# Fitting a nanobody to a patch of mixed chemistry

How does a protein grip a surface where greasy side chains lie among charged ones? Covering the first is usually rewarded, but burying the second without a partner is costly. That is the problem posed by our site on a DUF835 domain-containing protein from Thermococcus.

Here is the target: MPALKEIAELDSGVVLITGDAKRLVRMYLTEWSRRGKTILIEYIPFQIDGEVYIGSPYEGTSFDAYRIVNPLSRSKAEREKLHRWLARNRDKLILLYEGKYVKDSITRYAIRELIDYLIAYKRETVGFERIDVMRFEDGKIVESRTYVRRR

And here is the starting nanobody: QVQLVESGGGLVQAGDSLRVSCAGSGFISSMKNMGWFRQAPGKEREFVASISDGGSTNYADSVRGRFTISRDNAESMMYLQMNSLKPEDTAVYYCAAIPLPIPDPSDDWFYNYWGQGTQVTVSS

Predicted structure:
Amino acid sequence: MPALKEIAELDSGVVLITGDAKRLVRMYLTEWSRRGKTILIEYIPFQIDGEVYIGSPYEGTSFDAYRIVNPLSRSKAEREKLHRWLARNRDKLILLYEGKYVKDSITRYAIRELIDYLIAYKRETVGFERIDVMRFEDGKIVESRTYVRRR
Amino acid sequence: QVQLVESGGGLVQAGDSLRVSCAGSGFISSMKNMGWFRQAPGKEREFVASISDGGSTNYADSVRGRFTISRDNAESMMYLQMNSLKPEDTAVYYCAAIPLPIPDPSDDWFYNYWGQGTQVTVSS
């Protein structure tokens, strides 16, 4: 899956992953750690090999990569804080993970201006999964790829 | 660059028909997906209908059987024929388009281009 490999090789950019995709998130963080990235895990521990720190992205030391959770489902005040932080940290490698479906279109549309990739994971029927990879430029989708595979 | 402009909105009575139009200022024939969305005051924008470049259509359950989406690539137009209108159909109607395949044409998150909307008001 060439689009997924392109993301694994990034040195900077904002990647949003949606759906029940914890395995995919683990895969990217593991690969980034293997490439020598220092990683901050926001709040909830996530076990990977390598140099991993747990804490707040808003405090103290800068890292090479970040995993941030619930960018869409957190409170409005916390979303605004995150959006300001993302705008100032576009030179970093940032993985945003949203495991819950969020239907609010204004919330979802606003984050398009702040991301470079969206990976939408969906479990399909009868042991298959669908992975849609979209690349963004200036808040517009400029490339879209669909992969369907057996789980 | 694509600009979309809706027209044909207005005030009608319940049971009436109305046709709204979406004019594209450019390469509408290159749009892989186009759609209609609507937003009533105080409500979130909701899906109404979509049409692919191959003519495949989708409709929200609330409008299925009453509304018909169509497109005319030669004239750079998309239409929504609305029959048996109800007061709950009162909203600003927006057209949307994208020149790429998308995962879900009913999800407004995946559209790049939008019109400014046309008001449809259905009185009881």
């Amino acid at each position: 899956m060439p689009a997924l490999k392109e993301i694994a090789e990034l040195d900077s950019g904002v990647v949003l992953i949606t759906g029940d995709a914890k395995r995919l998130v683990r895969m990217y963080l593991t690969e980034w750690s293997r490439r020598g990235k220092t990683i901050l895990i926001e709040y909830i521990p996530f076990q990977i090999d390598g140099e991993v720190y747990i804490g707040s992205p808003y405090e103290g030391t800068s890292f090479d990569a970040y995993r941030i959770v619930n960018p869409l489902s957190r409170s409005k005040a916390e979303r605004e804080k995150l959006h300001r932080w993302l705008a100032r940290n576009r030179d970093k490698l940032i993985l945003l993970y949203e495991g819950k479906y969020v239907k609010d279109s204004i919330t979802r549309y606003a984050i398009r201006e702040l991301i470079d990739y969206l990976i939408a994971y969906k479990r399909e029927t009868v042991g298959f999964e669908r992975i849609d990879v979209m690349r963004f430029e200036d808040g517009k989708i400029v490339e879209s790829r669909t992969y369907v595979r057996r789980r | 660059q694509v600009q979309l402009v809706e027209s044909g909105g207005g005030l009608v009575q319940a049971g009436d028909s109305l046709r709204v139009s979406c004019a594209g200022s450019g390469f509408i024939s290159s749009m892989k997906n186009m759609g209609w969305f609507r937003q009533a005051p105080g409500k979130e924008r909701e899906f109404v209908a979509s049409i692919s470049d191959g003519g495949s259509t989708n409709y929200a359950d609330s409008v299925r059987g009453r509304f018909t989406i169509s497109r005319d690539n030669a004239e750079s137009m998309m239409y929504l024929q609305m029959n048996s209108l109800k007061p709950e159909d009162t909203a600003v109607y927006y057209c949307a388009a994208i020149p790429l395949p998308i995962p879900d044409p009913s999800d407004d998150w995946f559209y790049n281009y939008w019109g400014q909307g046309t008001q449809v008001t259905v009185s009881s």

Both chains are numbered sequentially, not by an antibody scheme. Nobody has measured binding here; every structure and outcome is a computer prediction.

The binder works mainly through its CDR3 loop, which meets target strands carrying Leu118, Met134 and Ile141, and a stretch of loop and helix from Asp104 to Arg112. Every change is made in the binder, on the best design so far, and lies in CDR3 unless noted.

## 1. Positions 98, 101 and 103

We change isoleucine 98 to valine, proline 101 to glutamine and proline 103 to lysine. The mutant scores far below the start. Val98 no longer reaches the target's Ile141, Gln101 loses a backbone hydrogen bond to its Ser144, and Lys103 leaves its Asp132 and Met134 for Thr146. Removing two prolines may also loosen the loop.

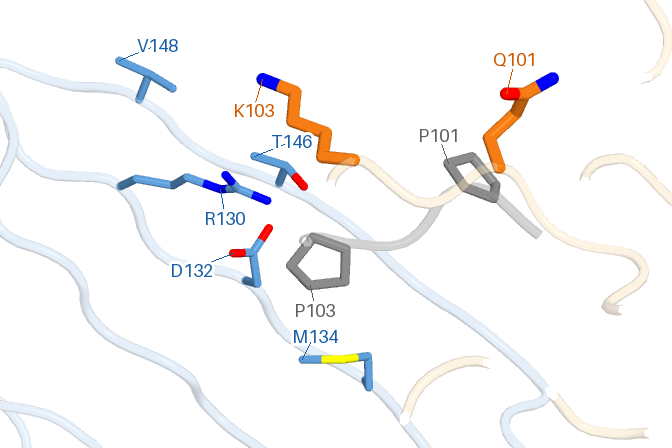
Proline 101 to glutamine and proline 103 to lysine near target Asp132, Met134 and Thr146, with old side chains gray, new ones orange and target residues blue. These views use one predicted model apiece and draw its polar contacts as dashes; the discussion ignores those that don't recur across predictions.

## 2. Positions 107, 110 and 112

Changing aspartate 107 to glutamate, phenylalanine 110 to tyrosine and asparagine 112 to alanine is predicted to be strongly deleterious. No reliable complex emerges, so we can only reason from the old contacts. Alanine lacks the amide with which Asn112 hydrogen-bonds to the target, and tyrosine brings a hydroxyl toward the target's nonpolar Met134 and Ile141.

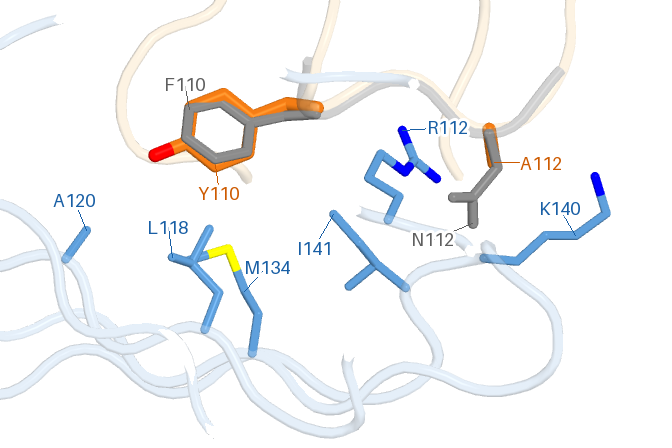
Asparagine 112 to alanine and phenylalanine 110 to tyrosine, overlaid on the earlier pose near target Arg112, Met134 and Ile141.

## 3. Positions 100, 107 and 108

Now take leucine 100 to tyrosine, aspartate 107 to glutamine and aspartate 108 to methionine. This mutant scores above the start and becomes the best design so far. Tyr100 extends leucine's contact with target residues 141 to 143 as far as Ser144, and hydrogen-bonds to the Val142 backbone. Both salt bridges to the target's Arg108 disappear, but Met108 lies against its Asp104, Ser105, Ile106 and Tyr109. Broader packing may outweigh exposed charge pairs.

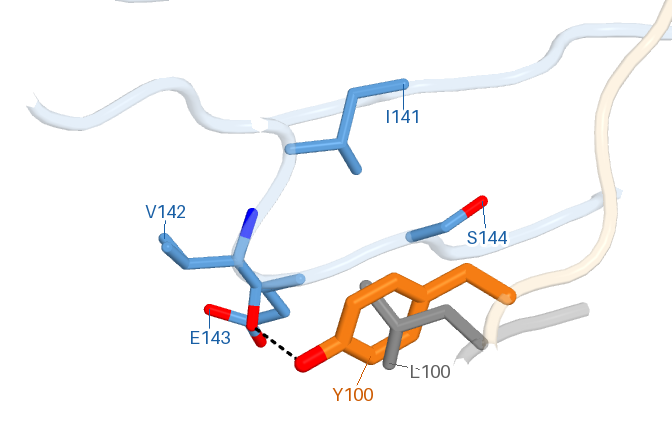
Leucine 100 to tyrosine beside target Ile141, Val142, Glu143 and Ser144.

## 4. Positions 102 and 108

Isoleucine 102 to leucine with methionine 108 to valine scores far below the best design so far. Either residue at 102 only grazes the target's Arg130. Val108 keeps a backbone hydrogen bond to the target's Asp104 but loses Ser105 and Ile106, plausibly because it is too short.

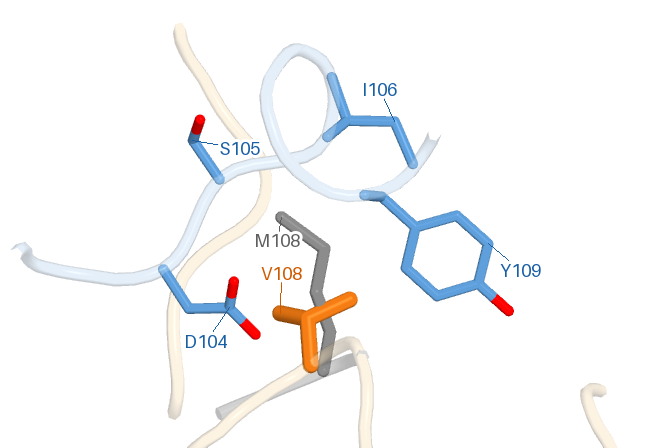
Methionine 108 to valine beside target Asp104, Ser105, Ile106 and Tyr109.

## 5. Positions 100 and 112

For tyrosine 100 to threonine and asparagine 112 to glutamine, the prediction is sharply deleterious. The binder's placement becomes uncertain. Threonine probably cannot cover the strand as the ring does, and the longer glutamine may misplace the amide that meets the target's Ile141 backbone.

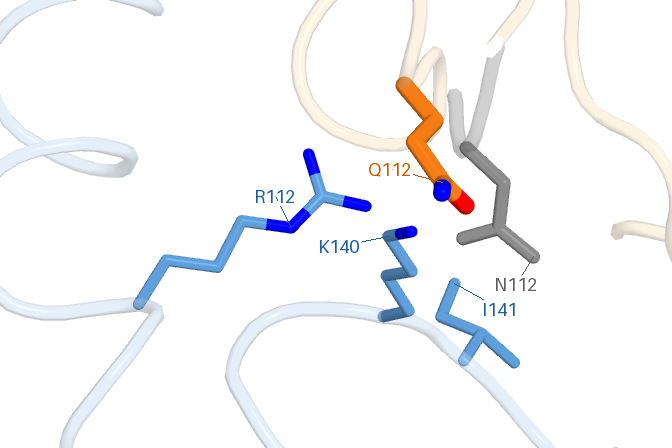
Asparagine 112 to glutamine near target Arg112, Lys140 and Ile141.

## 6. Positions 108 and 112

With methionine 108 to lysine and asparagine 112 to tryptophan, the mutant scores far lower. There is no dependable pose to inspect. Lysine would put a charge where methionine touches the target's Ile106 and Tyr109, while tryptophan may crowd its Lys140 and Ile141.

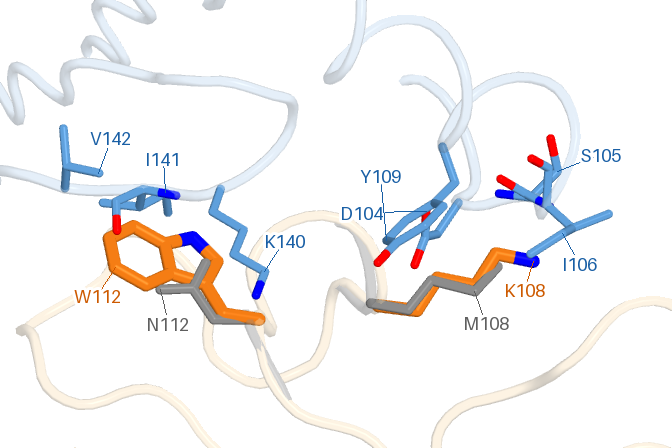
Methionine 108 to lysine and asparagine 112 to tryptophan, overlaid on the earlier pose near target Tyr109, Lys140 and Ile141.

## 7. Positions 98 and 110

Isoleucine 98 to proline plus phenylalanine 110 to asparagine is predicted to be very deleterious. The complex is again unresolved. The original residues cover the target's Ile141, Leu118 and Met134; a polar amide seems a poor substitute there, and proline may distort the base of the loop.

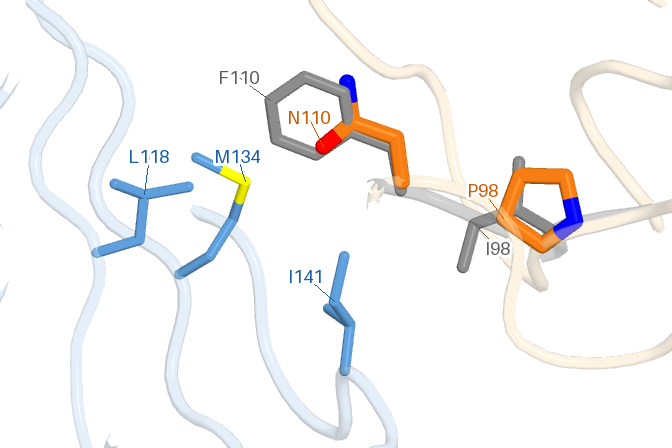
Phenylalanine 110 to asparagine and isoleucine 98 to proline, overlaid on the earlier pose near target Leu118, Met134 and Ile141.

## 8. Positions 102 and 103

We try isoleucine 102 to phenylalanine and proline 103 to threonine, and the mutant scores far below the best design so far. Phe102 finds no lasting contact. Thr103 hydrogen-bonds to the target's Asp132 but abandons its Ala120 and Met134, and the binder's Pro101 loses its bond to target Ser144. One new hydrogen bond apparently does not compensate.

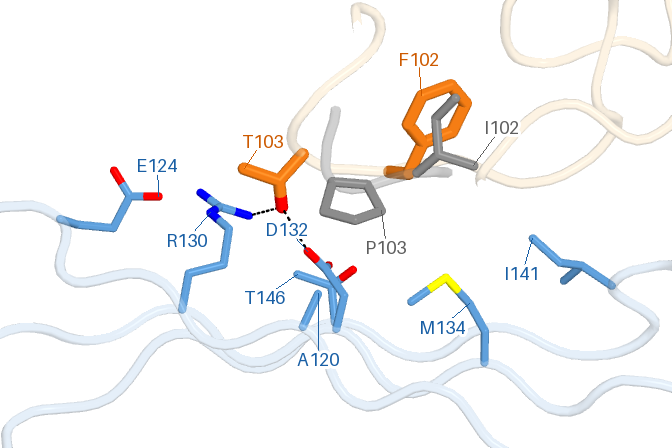
Proline 103 to threonine and isoleucine 102 to phenylalanine near target Ala120, Arg130, Asp132 and Met134.

## 9. Positions 100 and 103

Tyrosine 100 to glutamate, paired with proline 103 to glycine, is predicted to be strongly deleterious. The binder shifts, and Gly103 hardly meets the target. Glu100 loses the target's Ile141 and Ser144 and the hydrogen bond to Val142, and sits against its Glu143, where like charges may repel.

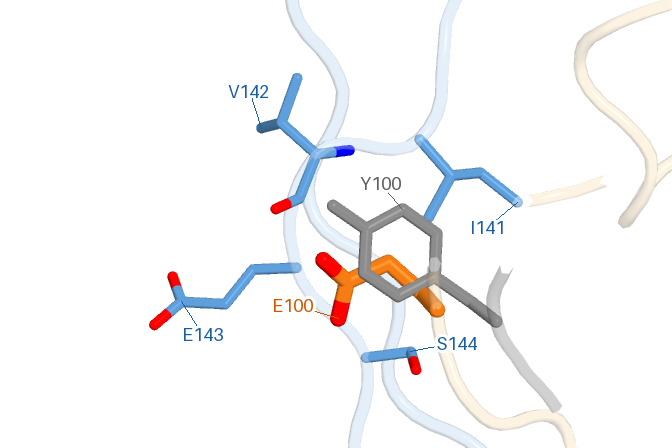
Tyrosine 100 to glutamate beside target Ile141, Val142, Glu143 and Ser144.

## 10. Positions 100, 102 and 110

Next come tyrosine 100 to tryptophan, isoleucine 102 to threonine and phenylalanine 110 to tryptophan. Together they score far lower, with no trustworthy pose. The larger rings may not fit where the originals rest, along the target's Val142 strand and on its Leu118 and Met134.

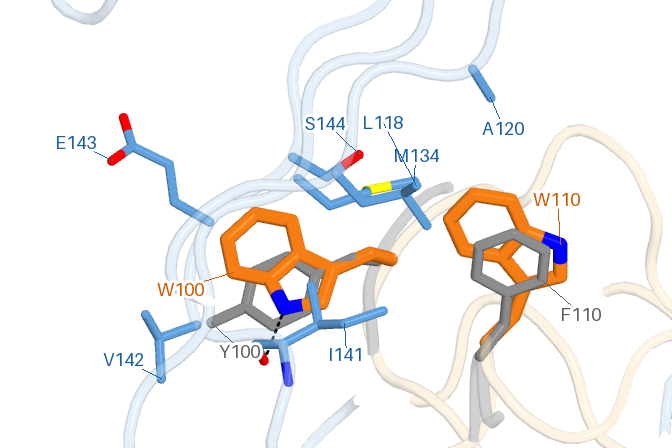
Tyrosine 100 and phenylalanine 110, each to tryptophan, near target Leu118, Met134 and Ile141 through Ser144.

## 11. Positions 100 and 112

Tyrosine 100 to phenylalanine and asparagine 112 to aspartate are predicted to be highly deleterious as a pair. No clear binding mode remains. Shapes are nearly preserved, but both side chains lose a hydrogen-bond donor, which may remove the bonds to the target's backbone at Val142 and Ile141.

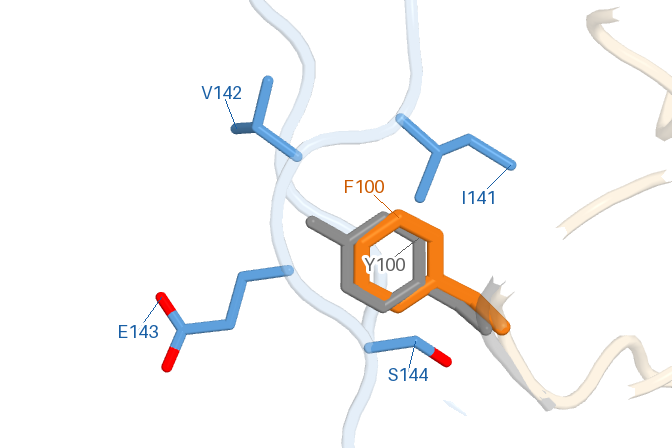
Tyrosine 100 to phenylalanine beside target Ile141, Val142, Glu143 and Ser144.

## 12. Positions 102, 110 and 112

The mutant with isoleucine 102 to tyrosine, phenylalanine 110 to methionine and asparagine 112 to lysine scores far below the best design so far. Its placement is unreliable. Methionine gives up the flat ring against the target's Leu118 and Met134, and lysine would bring positive charge beside its Lys140.

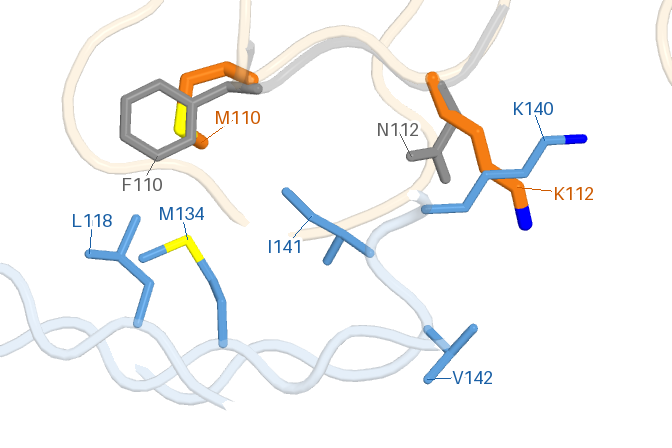
Phenylalanine 110 to methionine and asparagine 112 to lysine, overlaid on the earlier pose near target Leu118, Met134 and Lys140.

## 13. Positions 98, 111 and 112

Changing isoleucine 98 to leucine, tyrosine 111 to methionine and asparagine 112 to glycine is predicted to be severely deleterious. The binder is not convincingly docked. Tyr111 only brushes the target beforehand, so suspicion falls more on the other two changes, both at residues touching the target's Ile141.

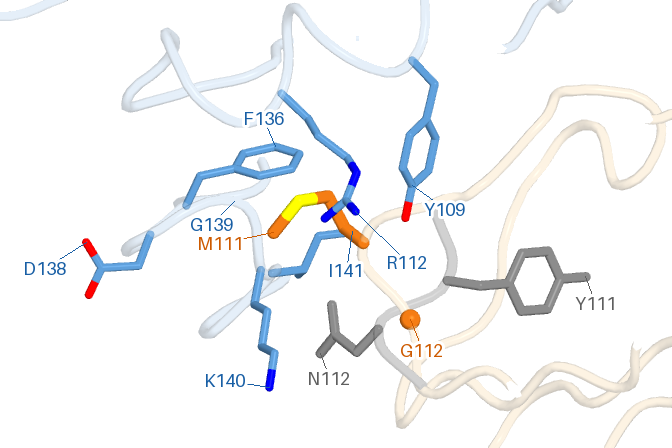
Tyrosine 111 to methionine and asparagine 112 to glycine, overlaid on the earlier pose near target Tyr109, Lys140 and Ile141.

## 14. Positions 28 and 111

Isoleucine 28 to phenylalanine, in CDR1, with tyrosine 111 to phenylalanine is predicted to be beneficial, and we keep both. Residue 28 makes no stable target contact before or after. Phe111 hydrogen-bonds through its backbone to the target's Tyr109 and Arg112, so any contribution from its ring is probably indirect.

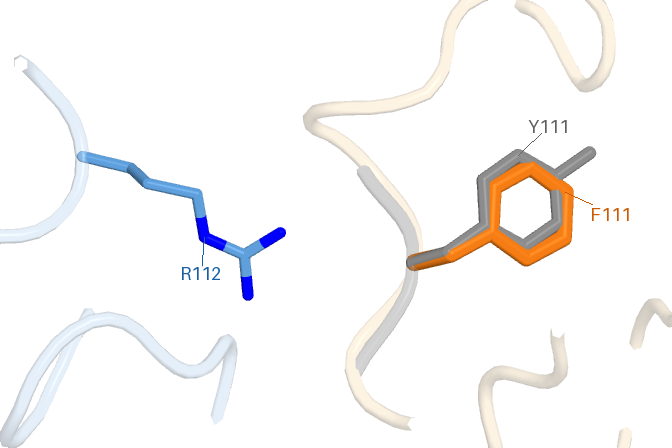
Tyrosine 111 to phenylalanine near target Arg112.

## 15. Positions 54 and 109

We change glycine 54 to aspartate, in CDR2, and tryptophan 109 to isoleucine. The mutant scores above the best design so far and replaces it. Residue 54 stays off the interface. Ile109 keeps a backbone hydrogen bond and packing with the target's Arg112, but gives up tryptophan's contacts with its Leu16, Leu72, Tyr109, Ile111 and Leu118. The contacts do not explain this gain.

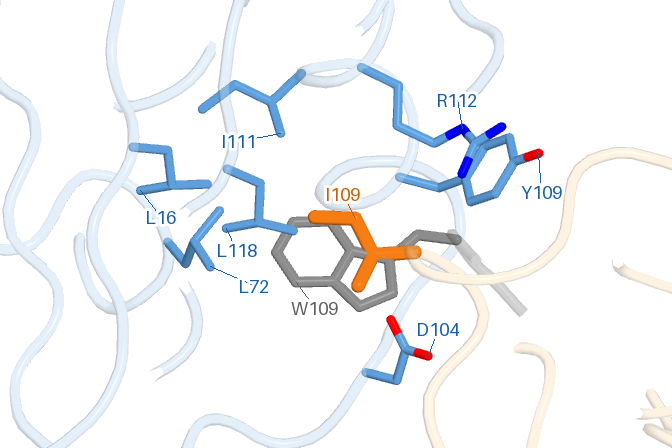
Tryptophan 109 to isoleucine among target Leu16, Tyr109, Ile111, Arg112 and Leu118.

## 16. Positions 108 and 111

Reverting methionine 108 to aspartate and phenylalanine 111 to tyrosine is predicted to be strongly deleterious. Asp108 loses the target's Asp104 and Ser105, perhaps repelled by the former, and Tyr111 loses the backbone hydrogen bond to the target's Tyr109.

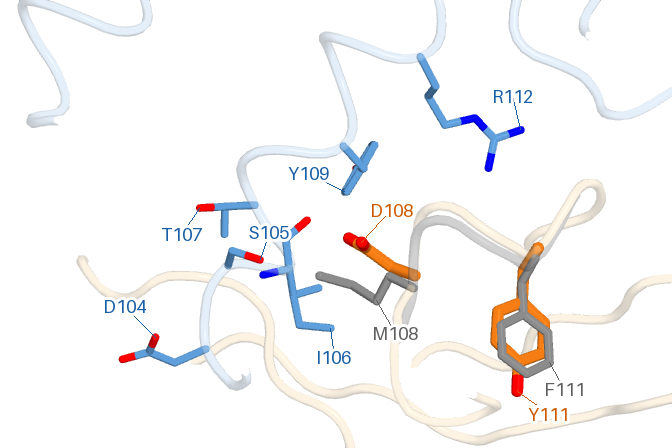
Methionine 108 to aspartate and phenylalanine 111 to tyrosine near target Asp104, Ser105, Tyr109 and Arg112.

## 17. Positions 102 and 111

Isoleucine 102 to tyrosine with phenylalanine 111 to tyrosine scores far below the best design so far. Tyr102 gains a backbone hydrogen bond to the target's Arg130, and Tyr111 keeps both backbone bonds. The binder's Ile98 does slip off target Ile141, but that hardly accounts for so large a drop.

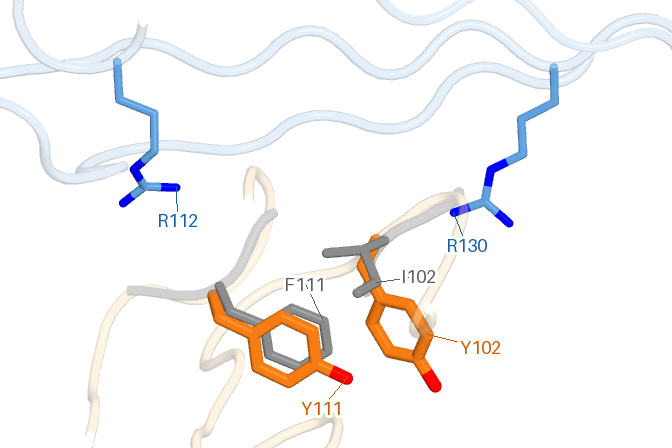
Phenylalanine 111 and isoleucine 102, each to tyrosine, near target Arg112 and Arg130.

## What this target wants

The overall best is mutant 15, which also carries the changes from mutants 3 and 14. It scores far above the start, with a confidently predicted interface.

Its sequence is: QVQLVESGGGLVQAGDSLRVSCAGSGFFSSMKNMGWFRQAPGKEREFVASISDDGSTNYADSVRGRFTISRDNAESMMYLQMNSLKPEDTAVYYCAAIPYPIPDPSQMIFFNYWGQGTQVTVSS

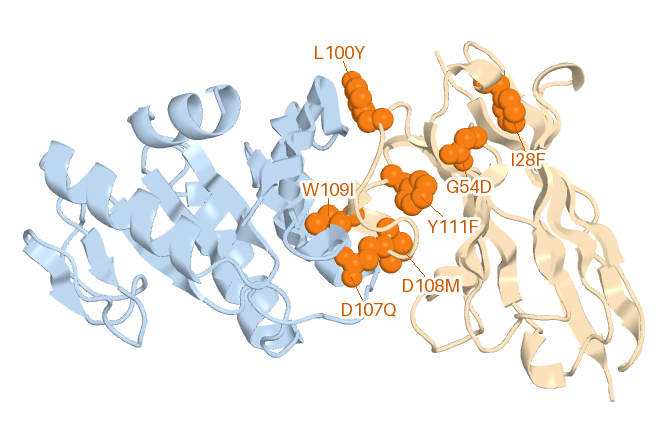
The final complex, with the target pale blue, the binder pale orange and side chains differing from the start as orange spheres.

Because changes always come in groups, these lessons are inferences. Along the target's strands, the predictions favor compact nonpolar binder residues: Ile98 on Ile141, Pro103 against Asp132, and Phe110 on Leu118 and Met134. They also favor side chains able to hydrogen-bond to the target's backbone, Tyr100 to Val142 and Asn112 to Ile141.

Toward the helical side, they favor a long, uncharged Met108 across the target's Asp104, Ser105 and Tyr109. Ile109 and Phe111 hold the target's Arg112 through their backbones; isoleucine suffices at 109, and phenylalanine appears preferable to tyrosine at 111.

The predictions disfavor charge at binder positions 100, 108 and 112, and shorter side chains at 108. Even conservative replacements of Ile98, Ile102, Phe110 or Asn112 appear only in mutants that score far lower, so those residues are best left in place.